# Notes on a Minibinder Against a Trimeric LpxA-like Protein

The binder covered a largely nonpolar face of the target, made of neighboring strands, the loops beside them and a short stretch of helix. The target was a trimeric LpxA-like protein, and the chain shown may be only one domain of it. The binder was a minibinder of 63 residues.

Target sequence: MTCEEYLSNMKPGYIVDGGSEEHLVMHELSQRALKITMELNNKYHTKEEIIQLMSELTGQKIDESFGMFPPFYTDCGRNIHIGKNVFINAGCKFQDQGGIYIEDGVLIGHNAVLATINHMEDPEKRAGMIFQPIHIEKKCGLEQM

Starting design: GEIRARKIPYEDEDGTKYLQVTLTSEDGPVVVQPHQLPADIDEEDAEDYLDDEDIQRIARRYF

Folding the sequences together gives this model.
Amino acid sequence: MTCEEYLSNMKPGYIVDGGSEEHLVMHELSQRALKITMELNNKYHTKEEIIQLMSELTGQKIDESFGMFPPFYTDCGRNIHIGKNVFINAGCKFQDQGGIYIEDGVLIGHNAVLATINHMEDPEKRAGMIFQPIHIEKKCGLEQM
Amino acid sequence: GEIRARKIPYEDEDGTKYLQVTLTSEDGPVVVQPHQLPADIDEEDAEDYLDDEDIQRIARRYF
Repeated sequence: MTCEEYLSNMKPGYIVDGGSEEHLVMHELSQRALKITMELNNKYHTKEEIIQLMSELTGQKIDESFGMFPPFYTDCGRNIHIGKNVFINAGCKFQDQGGIYIEDGVLIGHNAVLATINHMEDPEKRAGMIFQPIHIEKKCGLEQM
Repeated sequence: GEIRARKIPYEDEDGTKYLQVTLTSEDGPVVVQPHQLPADIDEEDAEDYLDDEDIQRIARRYF
């Protein structure tokens, strides 16, 4: 299974069984994301460099209006969708496999955790994972201070 | 400390309805994986889809 095939399968309510082919691709994507976020978080970057790194991380063209204060963490990167005039403050952690959609003008404060994955509650299926998308609008109240 | 829950119903482009939960503590907000709602749920009933016991169960995963 390729990374592109995996990403195309990520629909609301998608289930990944433990030990599946998808689990291997998830690991590959997480290692890719780690390499990029380590660069993002390891030293000072200009706004333009942050936008470039976030564009690489997400695989999308991030708007010039985007701002972020590192550190930033993600489990995948490839399923983060960022609108215009978005700011993300330091310490945020996006578990984005299920899809994270940030609308225009959203301000996210420090240390926000966005979690699109749960493990199955059935004890016989605890190695399995279920994915649901998170949508962040201005009304979600994630600004701090 | 105290954990506050905010429940936000929303609908995606395909018409699928969700209840999104934010749990806020002194450590910051955690947006939990949203719950898919029944397609025929009335708007006024959406927030009640998860009760206080459901919220407490969800919160134990993060705190």

Every structure here, and every rise, fall or tie in the results, was computed, not measured in a laboratory.

On the target, Val113, Leu114 and Ala115 formed one strand of the site, Ile117 to His119 another, and Ile134 to Ile136 a third. Pro12, Ala112, Gln132, Pro133 and Leu142 lay in loops, and Lys139 and Cys140 in a helix. Much of this surface was greasy, but its exposed backbone and Asn118 also offered hydrogen bonds.

In the starting model, the binder's strand 3 ran along Val113 and Ala115, with Val31 buried among nonpolar target residues. Strands 1 and 2 reached His135, Pro133 and Cys140, while Arg61 on helix 2 met Asn118 and Glu121. Each variant below changed the reference, meaning the best design so far.

## Strand 2, the loop and the start of strand 3

The first variant carried Q20R, on strand 2. Gln20 had hydrogen-bonded through its side chain to the backbone of the target's His135. The variant was less likely to bind, by the model, and the reference was kept. Arg20 had no dependable modelled position, so its contacts could not be read. Its extra length and positive charge may have suited the spot poorly.

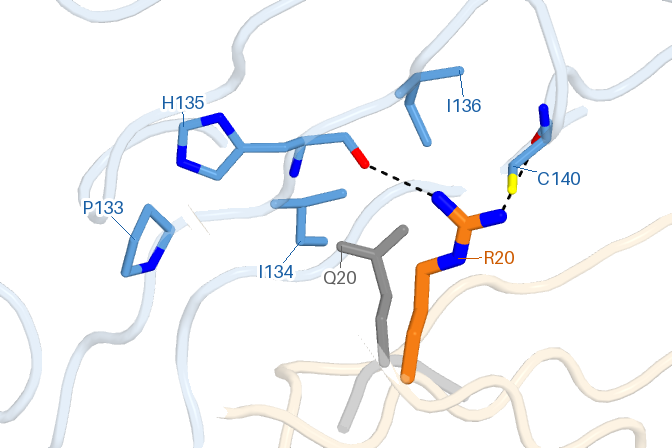
Close-up of Q20R, with the old side chain in gray, the new one in orange and the target's Pro133, Ile134, His135, Ile136 and Cys140 in blue. These views use one predicted model apiece and draw its polar contacts as dashes; the discussion ignores those that don't recur across predictions.

The next swap was P29V, in the loop before strand 3. Pro29 had rested against the target's Ala112 and Leu142 and paired backbone to backbone with Val113. The variant scored below the reference and was set aside. Val29 could not be placed reliably either. Valine lacks proline's rigid ring, which may have loosened the loop, but no contacts were available to test that idea.

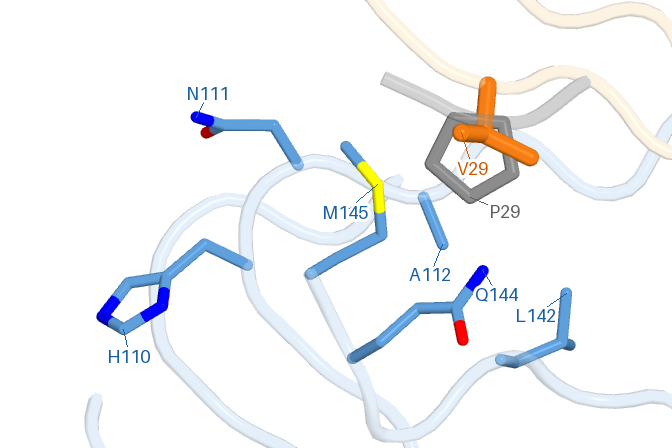
Close-up of P29V, with the target's His110, Asn111, Ala112, Leu142, Gln144 and Met145.

P34S came next, on strand 3. Pro34 had lain against the target's Gln132, Pro133 and Ile134. The variant was predicted to bind more tightly, and it became the reference. Ser34 made a side-chain hydrogen bond to the backbone of Pro133, and its own backbone bonded to Asn118. The whole pose shifted: Val30 and Val32 now paired with Val113, while Pro29 lost its earlier contacts. Serine is small and can hydrogen-bond through its side chain, which probably helped, though the shift clouds the cause.

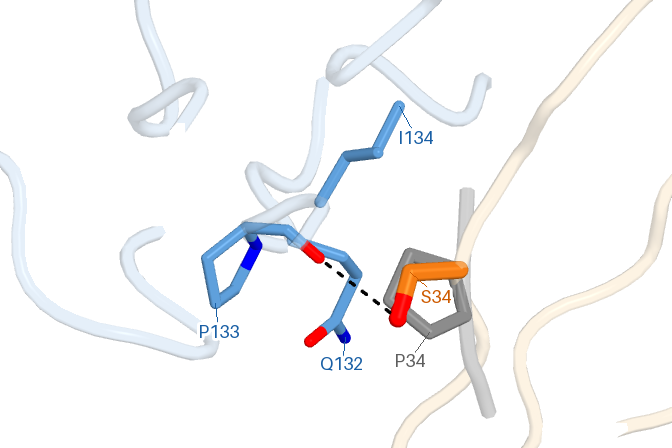
Close-up of P34S, with the target's Gln132, Pro133 and Ile134.

Q36R changed a residue further along strand 3. Gln36 had only grazed the target's Pro12, Gly13 and Gln132. The variant came out level with the reference, which stayed in place. Arg36 touched Pro12 and Gln132 just as lightly. With no firm contact before or after, little was probably at stake here.

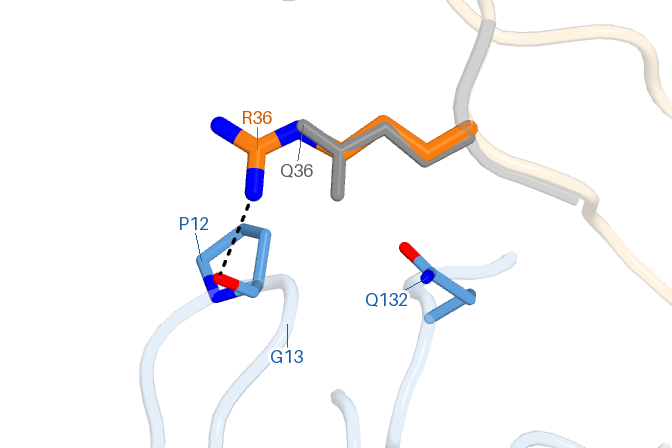
Close-up of Q36R, with the target's Pro12, Gly13 and Gln132.

Another variant combined T22I, on strand 2, with Q36R. Thr22 had made slight contact with the target's Leu142, and Gln36 sat lightly near Pro12, Gly13 and Gln132. The pair scored above the reference, and both swaps were carried forward. Ile22 now pressed against Cys140 and Leu142, Arg36 stayed loosely near Gln132, and Val30 gained a backbone bond to Asn111. Since Q36R alone had changed nothing against this same reference, the larger, greasier Ile22 is the likelier source of the gain, by itself or together with Arg36.

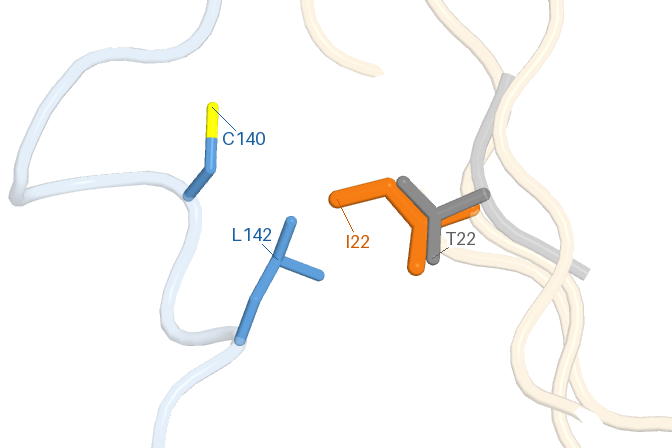
Close-up of T22I, with the target's Cys140 and Leu142.

## Strand 3 and the tip of helix 2

Q33H altered the middle of strand 3. Gln33 had packed on the target's Ala115 and hydrogen-bonded to Asn118. By the model, the variant was neither more nor less likely to bind, and it was not adopted. His33 kept the bond to Asn118 and added one to the backbone of Ile117. Elsewhere, Ser34 settled on Gln132 while Val30 lost Asn111. Histidine is also polar, which may be why it could stand in for glutamine.

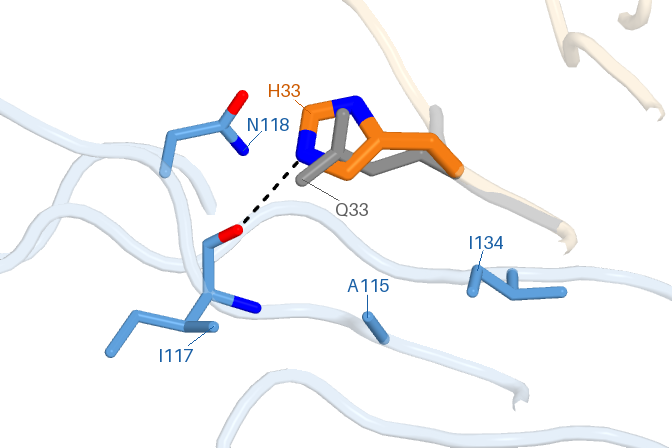
Close-up of Q33H, with the target's Ala115, Ile117, Asn118 and Ile134.

On helix 2, the swap was R61K. In the current reference, Arg61 lay against the target's His119. The predicted binding was unchanged, so Arg61 remained. Lys61 came only loosely near His119 and Glu121, Ser34 packed on Gln132, and Val30 again lost its bond to Asn111. Lysine keeps the positive charge, and that may be enough at this position.

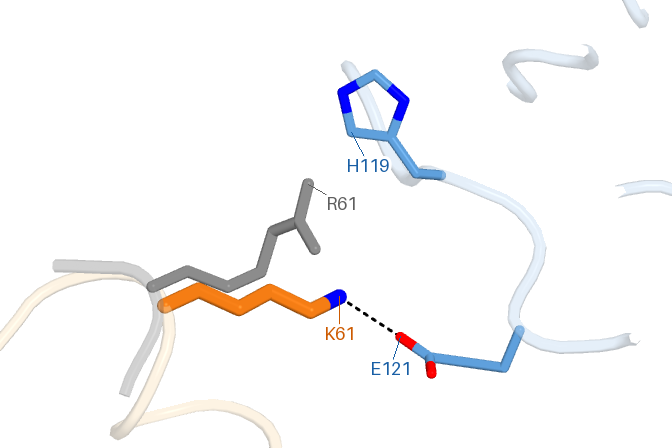
Close-up of R61K, with the target's His119 and Glu121.

V31M was tried at the start of strand 3, where Val31 had only skimmed the target's Val113. The variant was predicted to bind more weakly, and it was dropped. Met31 did pack on Val113, but Val30 lost Asn111, and Gln33 moved from Ala115 to Asn118. Methionine is longer and more flexible than valine, so it may have disturbed its neighbors, but the contacts alone do not settle the matter.

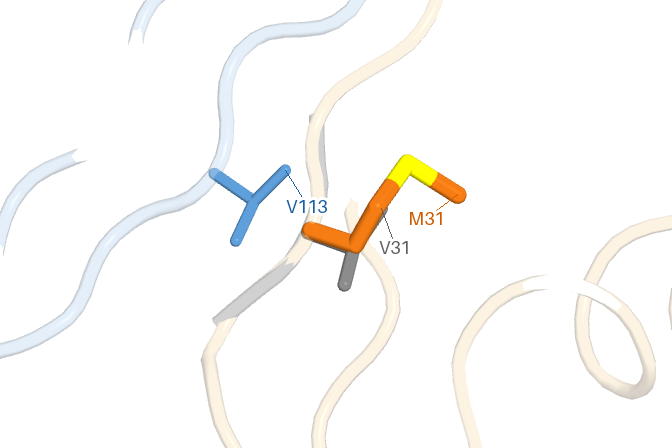
Close-up of V31M, with the target's Val113.

S34A then removed the hydroxyl from Ser34, whose side chain had bonded to the backbone of the target's Pro133. The result was a tie, and the serine stayed. Ala34 sat loosely among Ala115, Asn118, Gln132, Pro133 and Ile134, while Gln33 shifted its packing from Ala115 to Asn118. That hydrogen bond may therefore add little, and small size may matter more here.

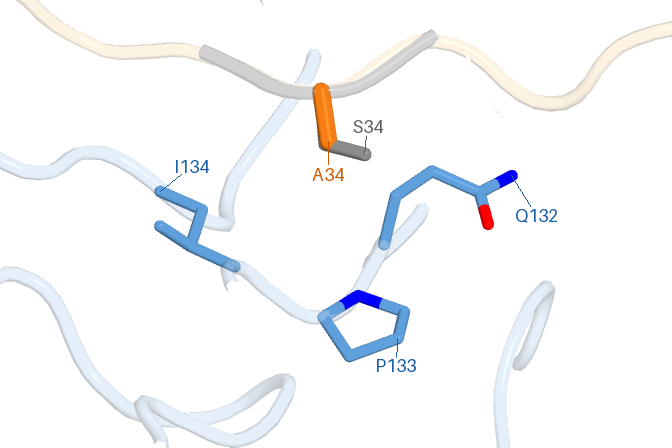
Close-up of S34A, with the target's Gln132, Pro133 and Ile134.

## Strands 1 and 2

One variant joined R6E, on strand 1, to Y18D, on strand 2. Arg6 had hydrogen-bonded to the backbone of the target's Cys140, and Tyr18 had packed on Pro133. Together the swaps scored below the reference and went no further. Glu6 merely neared Cys140, and Asp18 lay loosely by Gln132 and Pro133. Val31 gained packing on Val113 and Arg36 a bond to the backbone of Pro12, but Val30, Gln33 and Arg61 lost contacts with Asn111, Ala115 and His119. Two new negative charges seem a poor exchange, though the blame cannot be divided between them.

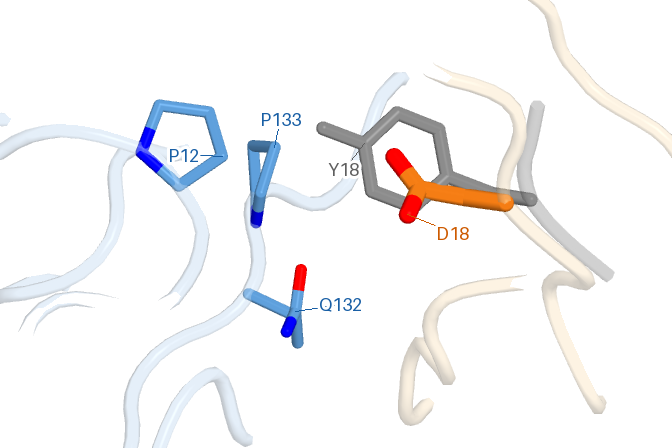
Close-up of Y18D, with the target's Pro12, Gln132 and Pro133.

R6K tested strand 1 alone, where Arg6 bonded to the backbone of Cys140. The model saw no real difference, and Arg6 was retained. Lys6 bonded instead to the backbone of the target's Lys139. Both side chains are long and positively charged, which probably explains why either could serve.

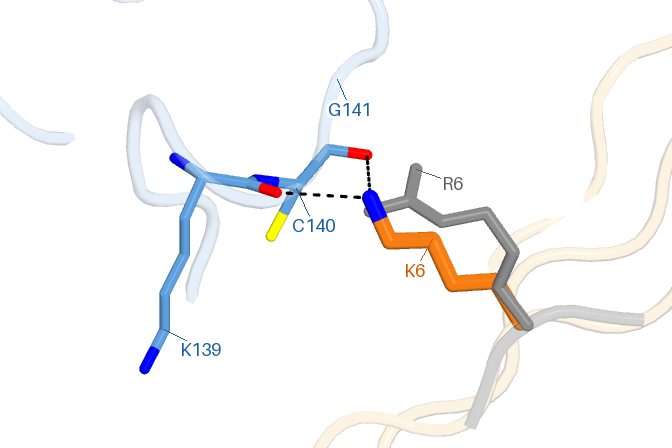
Close-up of R6K, with the target's Lys139, Cys140 and Gly141.

Y18A trimmed the tyrosine that packed on the target's Pro133. The variant was as likely to bind as the reference, by the model, and it was not carried on. Ala18 barely reached Gln132. Pro29 gained packing on Val113 and Ser34 on Gln132, while Val30 lost Asn111. The lost ring contact may have been minor, or these shifts may have made up for it.

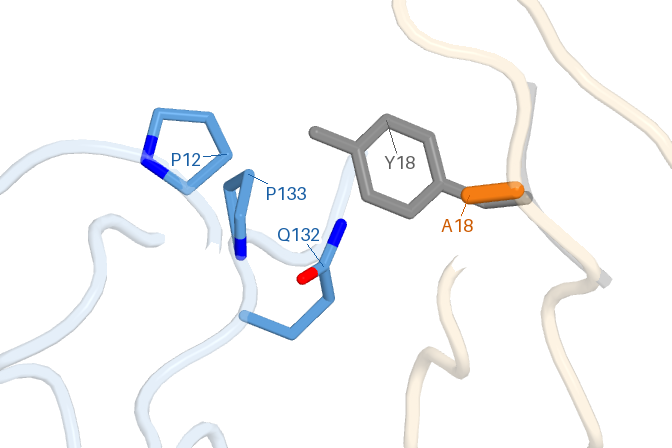
Close-up of Y18A, with the target's Pro12, Gln132 and Pro133.

Y18Q was then paired with Q33M. Tyr18 had packed on Pro133, and Gln33 had packed on Ala115 and bonded to Asn118. The pair was less likely to bind, by the model, and was rejected. Gln18 formed a hydrogen bond to the target's Gln132, but Met33 only brushed Ala115 and Ile134. Val30 also lost Asn111, and Arg61 lost His119. Methionine could not replace the side-chain bond to Asn118, a plausible cost, but neither swap was tested alone.

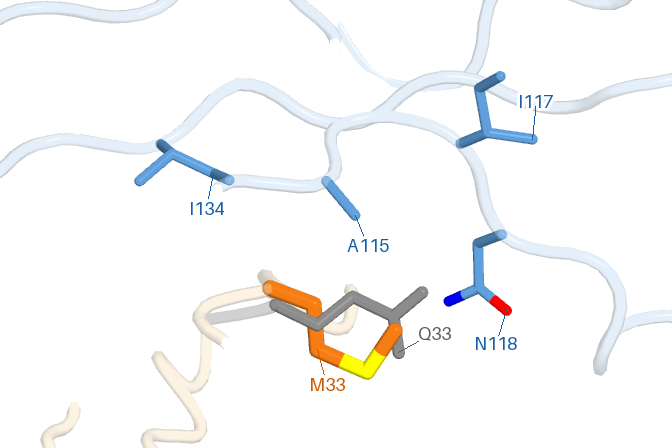
Close-up of Q33M, with the target's Ala115, Ile117, Asn118 and Ile134.

## The loop and strand 2 again

V30A shortened a loop residue that paired through its backbone with the target's Asn111 and Val113 and packed on Met145. It matched the reference without displacing it. Ala30 kept Val113 and Met145 but lost Asn111. Tyr18 gained Gln132, Pro29 gained Asn111, and Val31 gained Val113. Much of this residue's role runs through its backbone, so a smaller side chain may cost little.

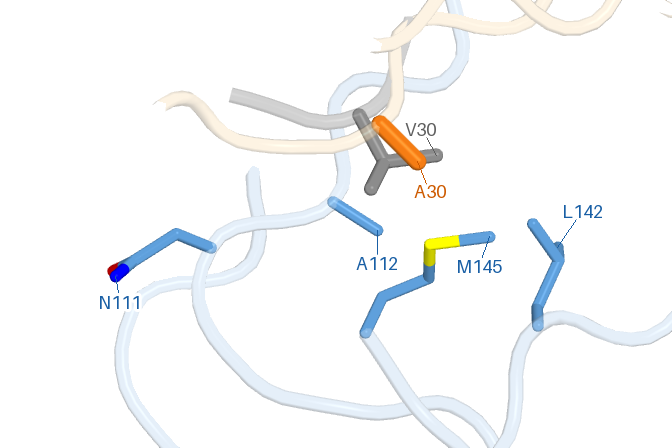
Close-up of V30A, with the target's Asn111, Ala112, Leu142 and Met145.

Y18L returned to strand 2, where Tyr18 still packed on Pro133. This variant was predicted to bind more tightly, and it became the new reference. Leu18 also packed on Pro133, while Thr16 reached Pro12 and Ser34 packed on Gln132. Val30 lost its contacts with Asn111 and Met145. Leucine is wholly nonpolar and larger than alanine, which may suit a proline surface.

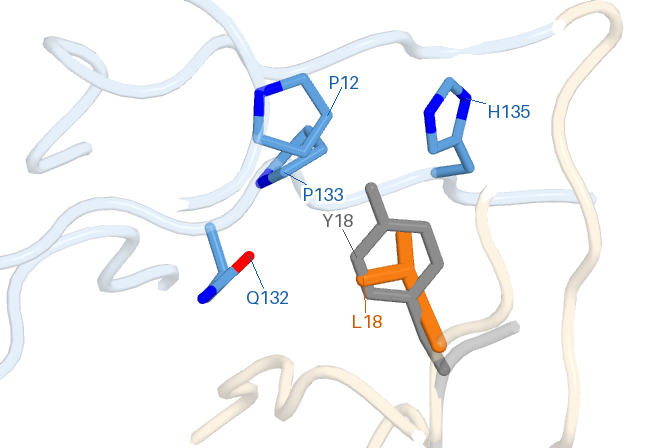
Close-up of Y18L, with the target's Pro12, Gln132, Pro133 and His135.

## Strand 3 and helix 2 again

S34R placed a long side chain where Ser34 had packed on the target's Gln132 and bonded to the backbone of Pro133. The variant scored far below the reference and was discarded. Arg34 packed on Ile134 and His135 and bonded to the backbone of His135, while its own backbone bonded to Asn118. Val30 regained Asn111 and Met145, and Tyr62 bonded to Gln95. On strand 1, however, Arg6 lost its bonds to Lys139 and Cys140, and Ile8 lost Cys140. A large, charged side chain probably forced the binder to resettle at strand 1's expense.

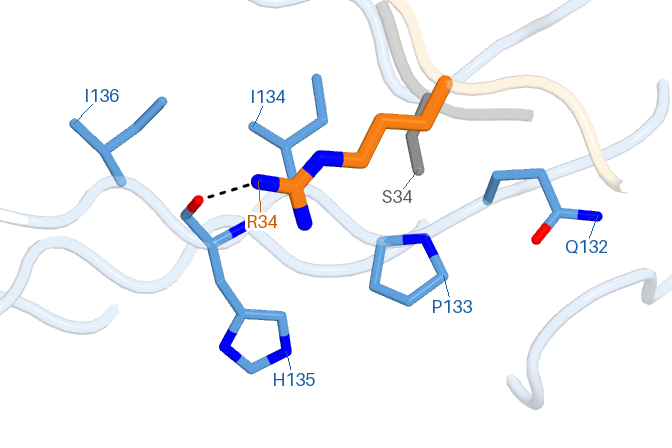
Close-up of S34R, with the target's Gln132, Pro133, Ile134, His135 and Ile136.

Q33N shortened a residue that packed on Ala115 and hydrogen-bonded to Asn118 and the backbone of Ile117. The variant scored above the reference and replaced it. Asn33 kept the bond to Asn118 and made another to the backbone of Ala115. Val32 now packed on Ile136, and Arg61 bonded to Asn118. Asparagine carries the same polar group on a shorter chain, which may fit this crowded strand better.

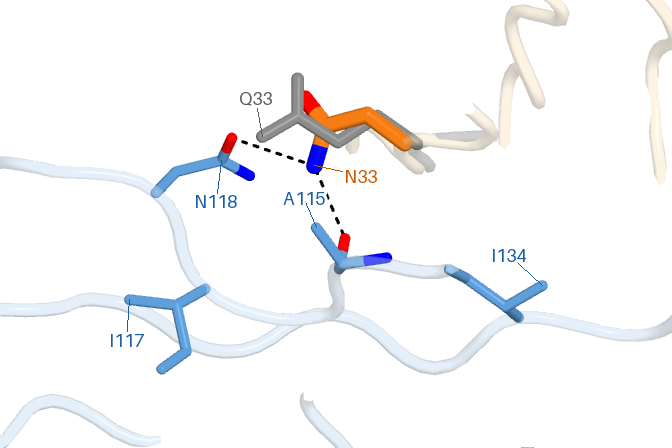
Close-up of Q33N, with the target's Ala115, Ile117, Asn118 and Ile134.

Q56E changed a helix 2 residue with no steady contact to the target. The predicted outcome was level, and Gln56 stayed. Glu56 made no steady contact either, which fits the lack of effect.

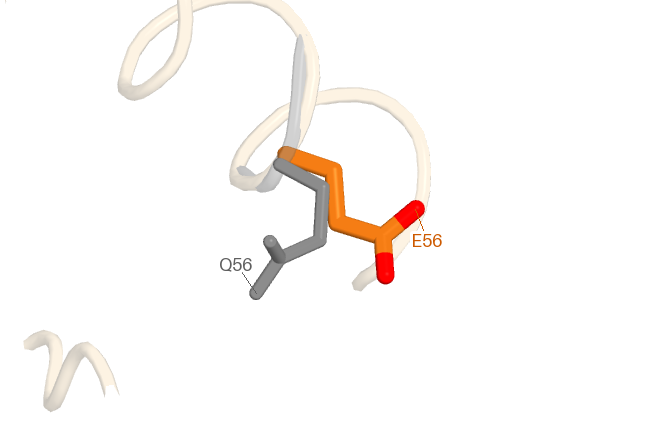
Close-up of Q56E, with no target residue close enough to be drawn.

H35Y altered strand 3, where His35 had lightly touched the target's Asn118 and Gln132. The variant was predicted to bind more weakly, and His35 was kept. Tyr35 packed on Asn118, but Asn33 lost its bond to that same residue, Val31 lost Val113, and Val32 lost Ile136. The bulkier ring may have crowded its neighbors.

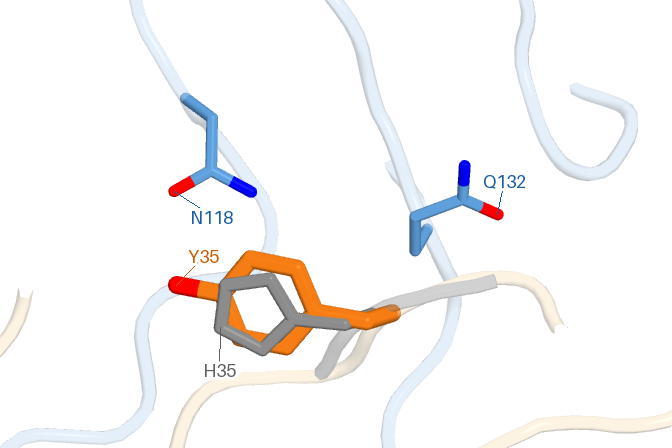
Close-up of H35Y, with the target's Asn118 and Gln132.

## The assembled interface

The best design overall was the one reached with Q33N. It differed from the start by Y18L, T22I, Q33N, P34S and Q36R, and it scored far above the start, by the model.

Final design: GEIRARKIPYEDEDGTKLLQVILTSEDGPVVVNSHRLPADIDEEDAEDYLDDEDIQRIARRYF

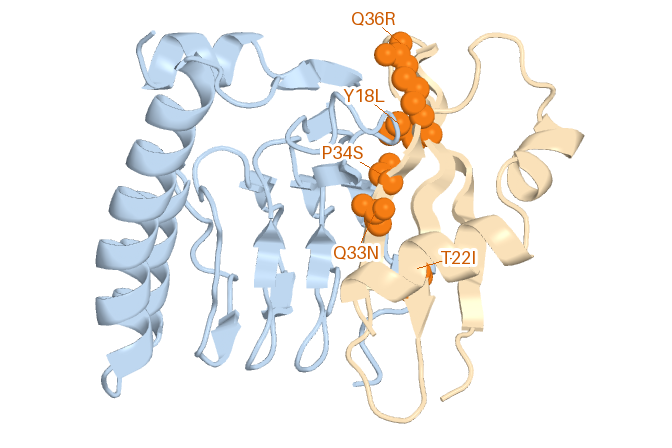
The whole final complex, with the target in pale blue, the binder in pale orange and the side chains that differ from the start as orange spheres.

## What this target wants from a binder

The predictions favor a strand 3 that pairs with the target's Val113 and Ala115 while its nonpolar side chains face Leu114, Ile134, Ile136 and Leu142. Val32 fills that role in the final model. Val31 is best left alone, since methionine scored lower there.

Position 33 wants a polar side chain that can bond to Asn118. Asparagine scored best, glutamine and histidine were equivalent, and methionine appeared only in a losing pair. Position 34 wants something small: serine and alanine tied, proline scored lower and arginine far lower. At position 35, histidine was favored over the larger tyrosine.

On strand 2, the predictions favor leucine at 18, against Pro133. Tyrosine and alanine were equal to each other and lower, while aspartate and glutamine were seen only in losing pairs. Isoleucine at 22 probably helps by covering Cys140 and Leu142, although it arrived with Arg36. Gln20 should stay, since arginine scored lower.

On strand 1, position 6 suits a long, positively charged side chain, arginine or lysine, that reaches the backbone of Lys139 or Cys140. Glutamate there remains doubtful, because it was tested only alongside Y18D. In the loop, Pro29 was favored over valine, while position 30 accepted valine or alanine.

Some positions leave room for other needs. Arginine and lysine tied at 61, glutamine and arginine tied at 36 when tested alone, and position 56 does not touch the target. The main things to avoid are bulk or charge at 34, a larger ring at 35, and any swap that gains one contact by pulling neighboring strands out of place.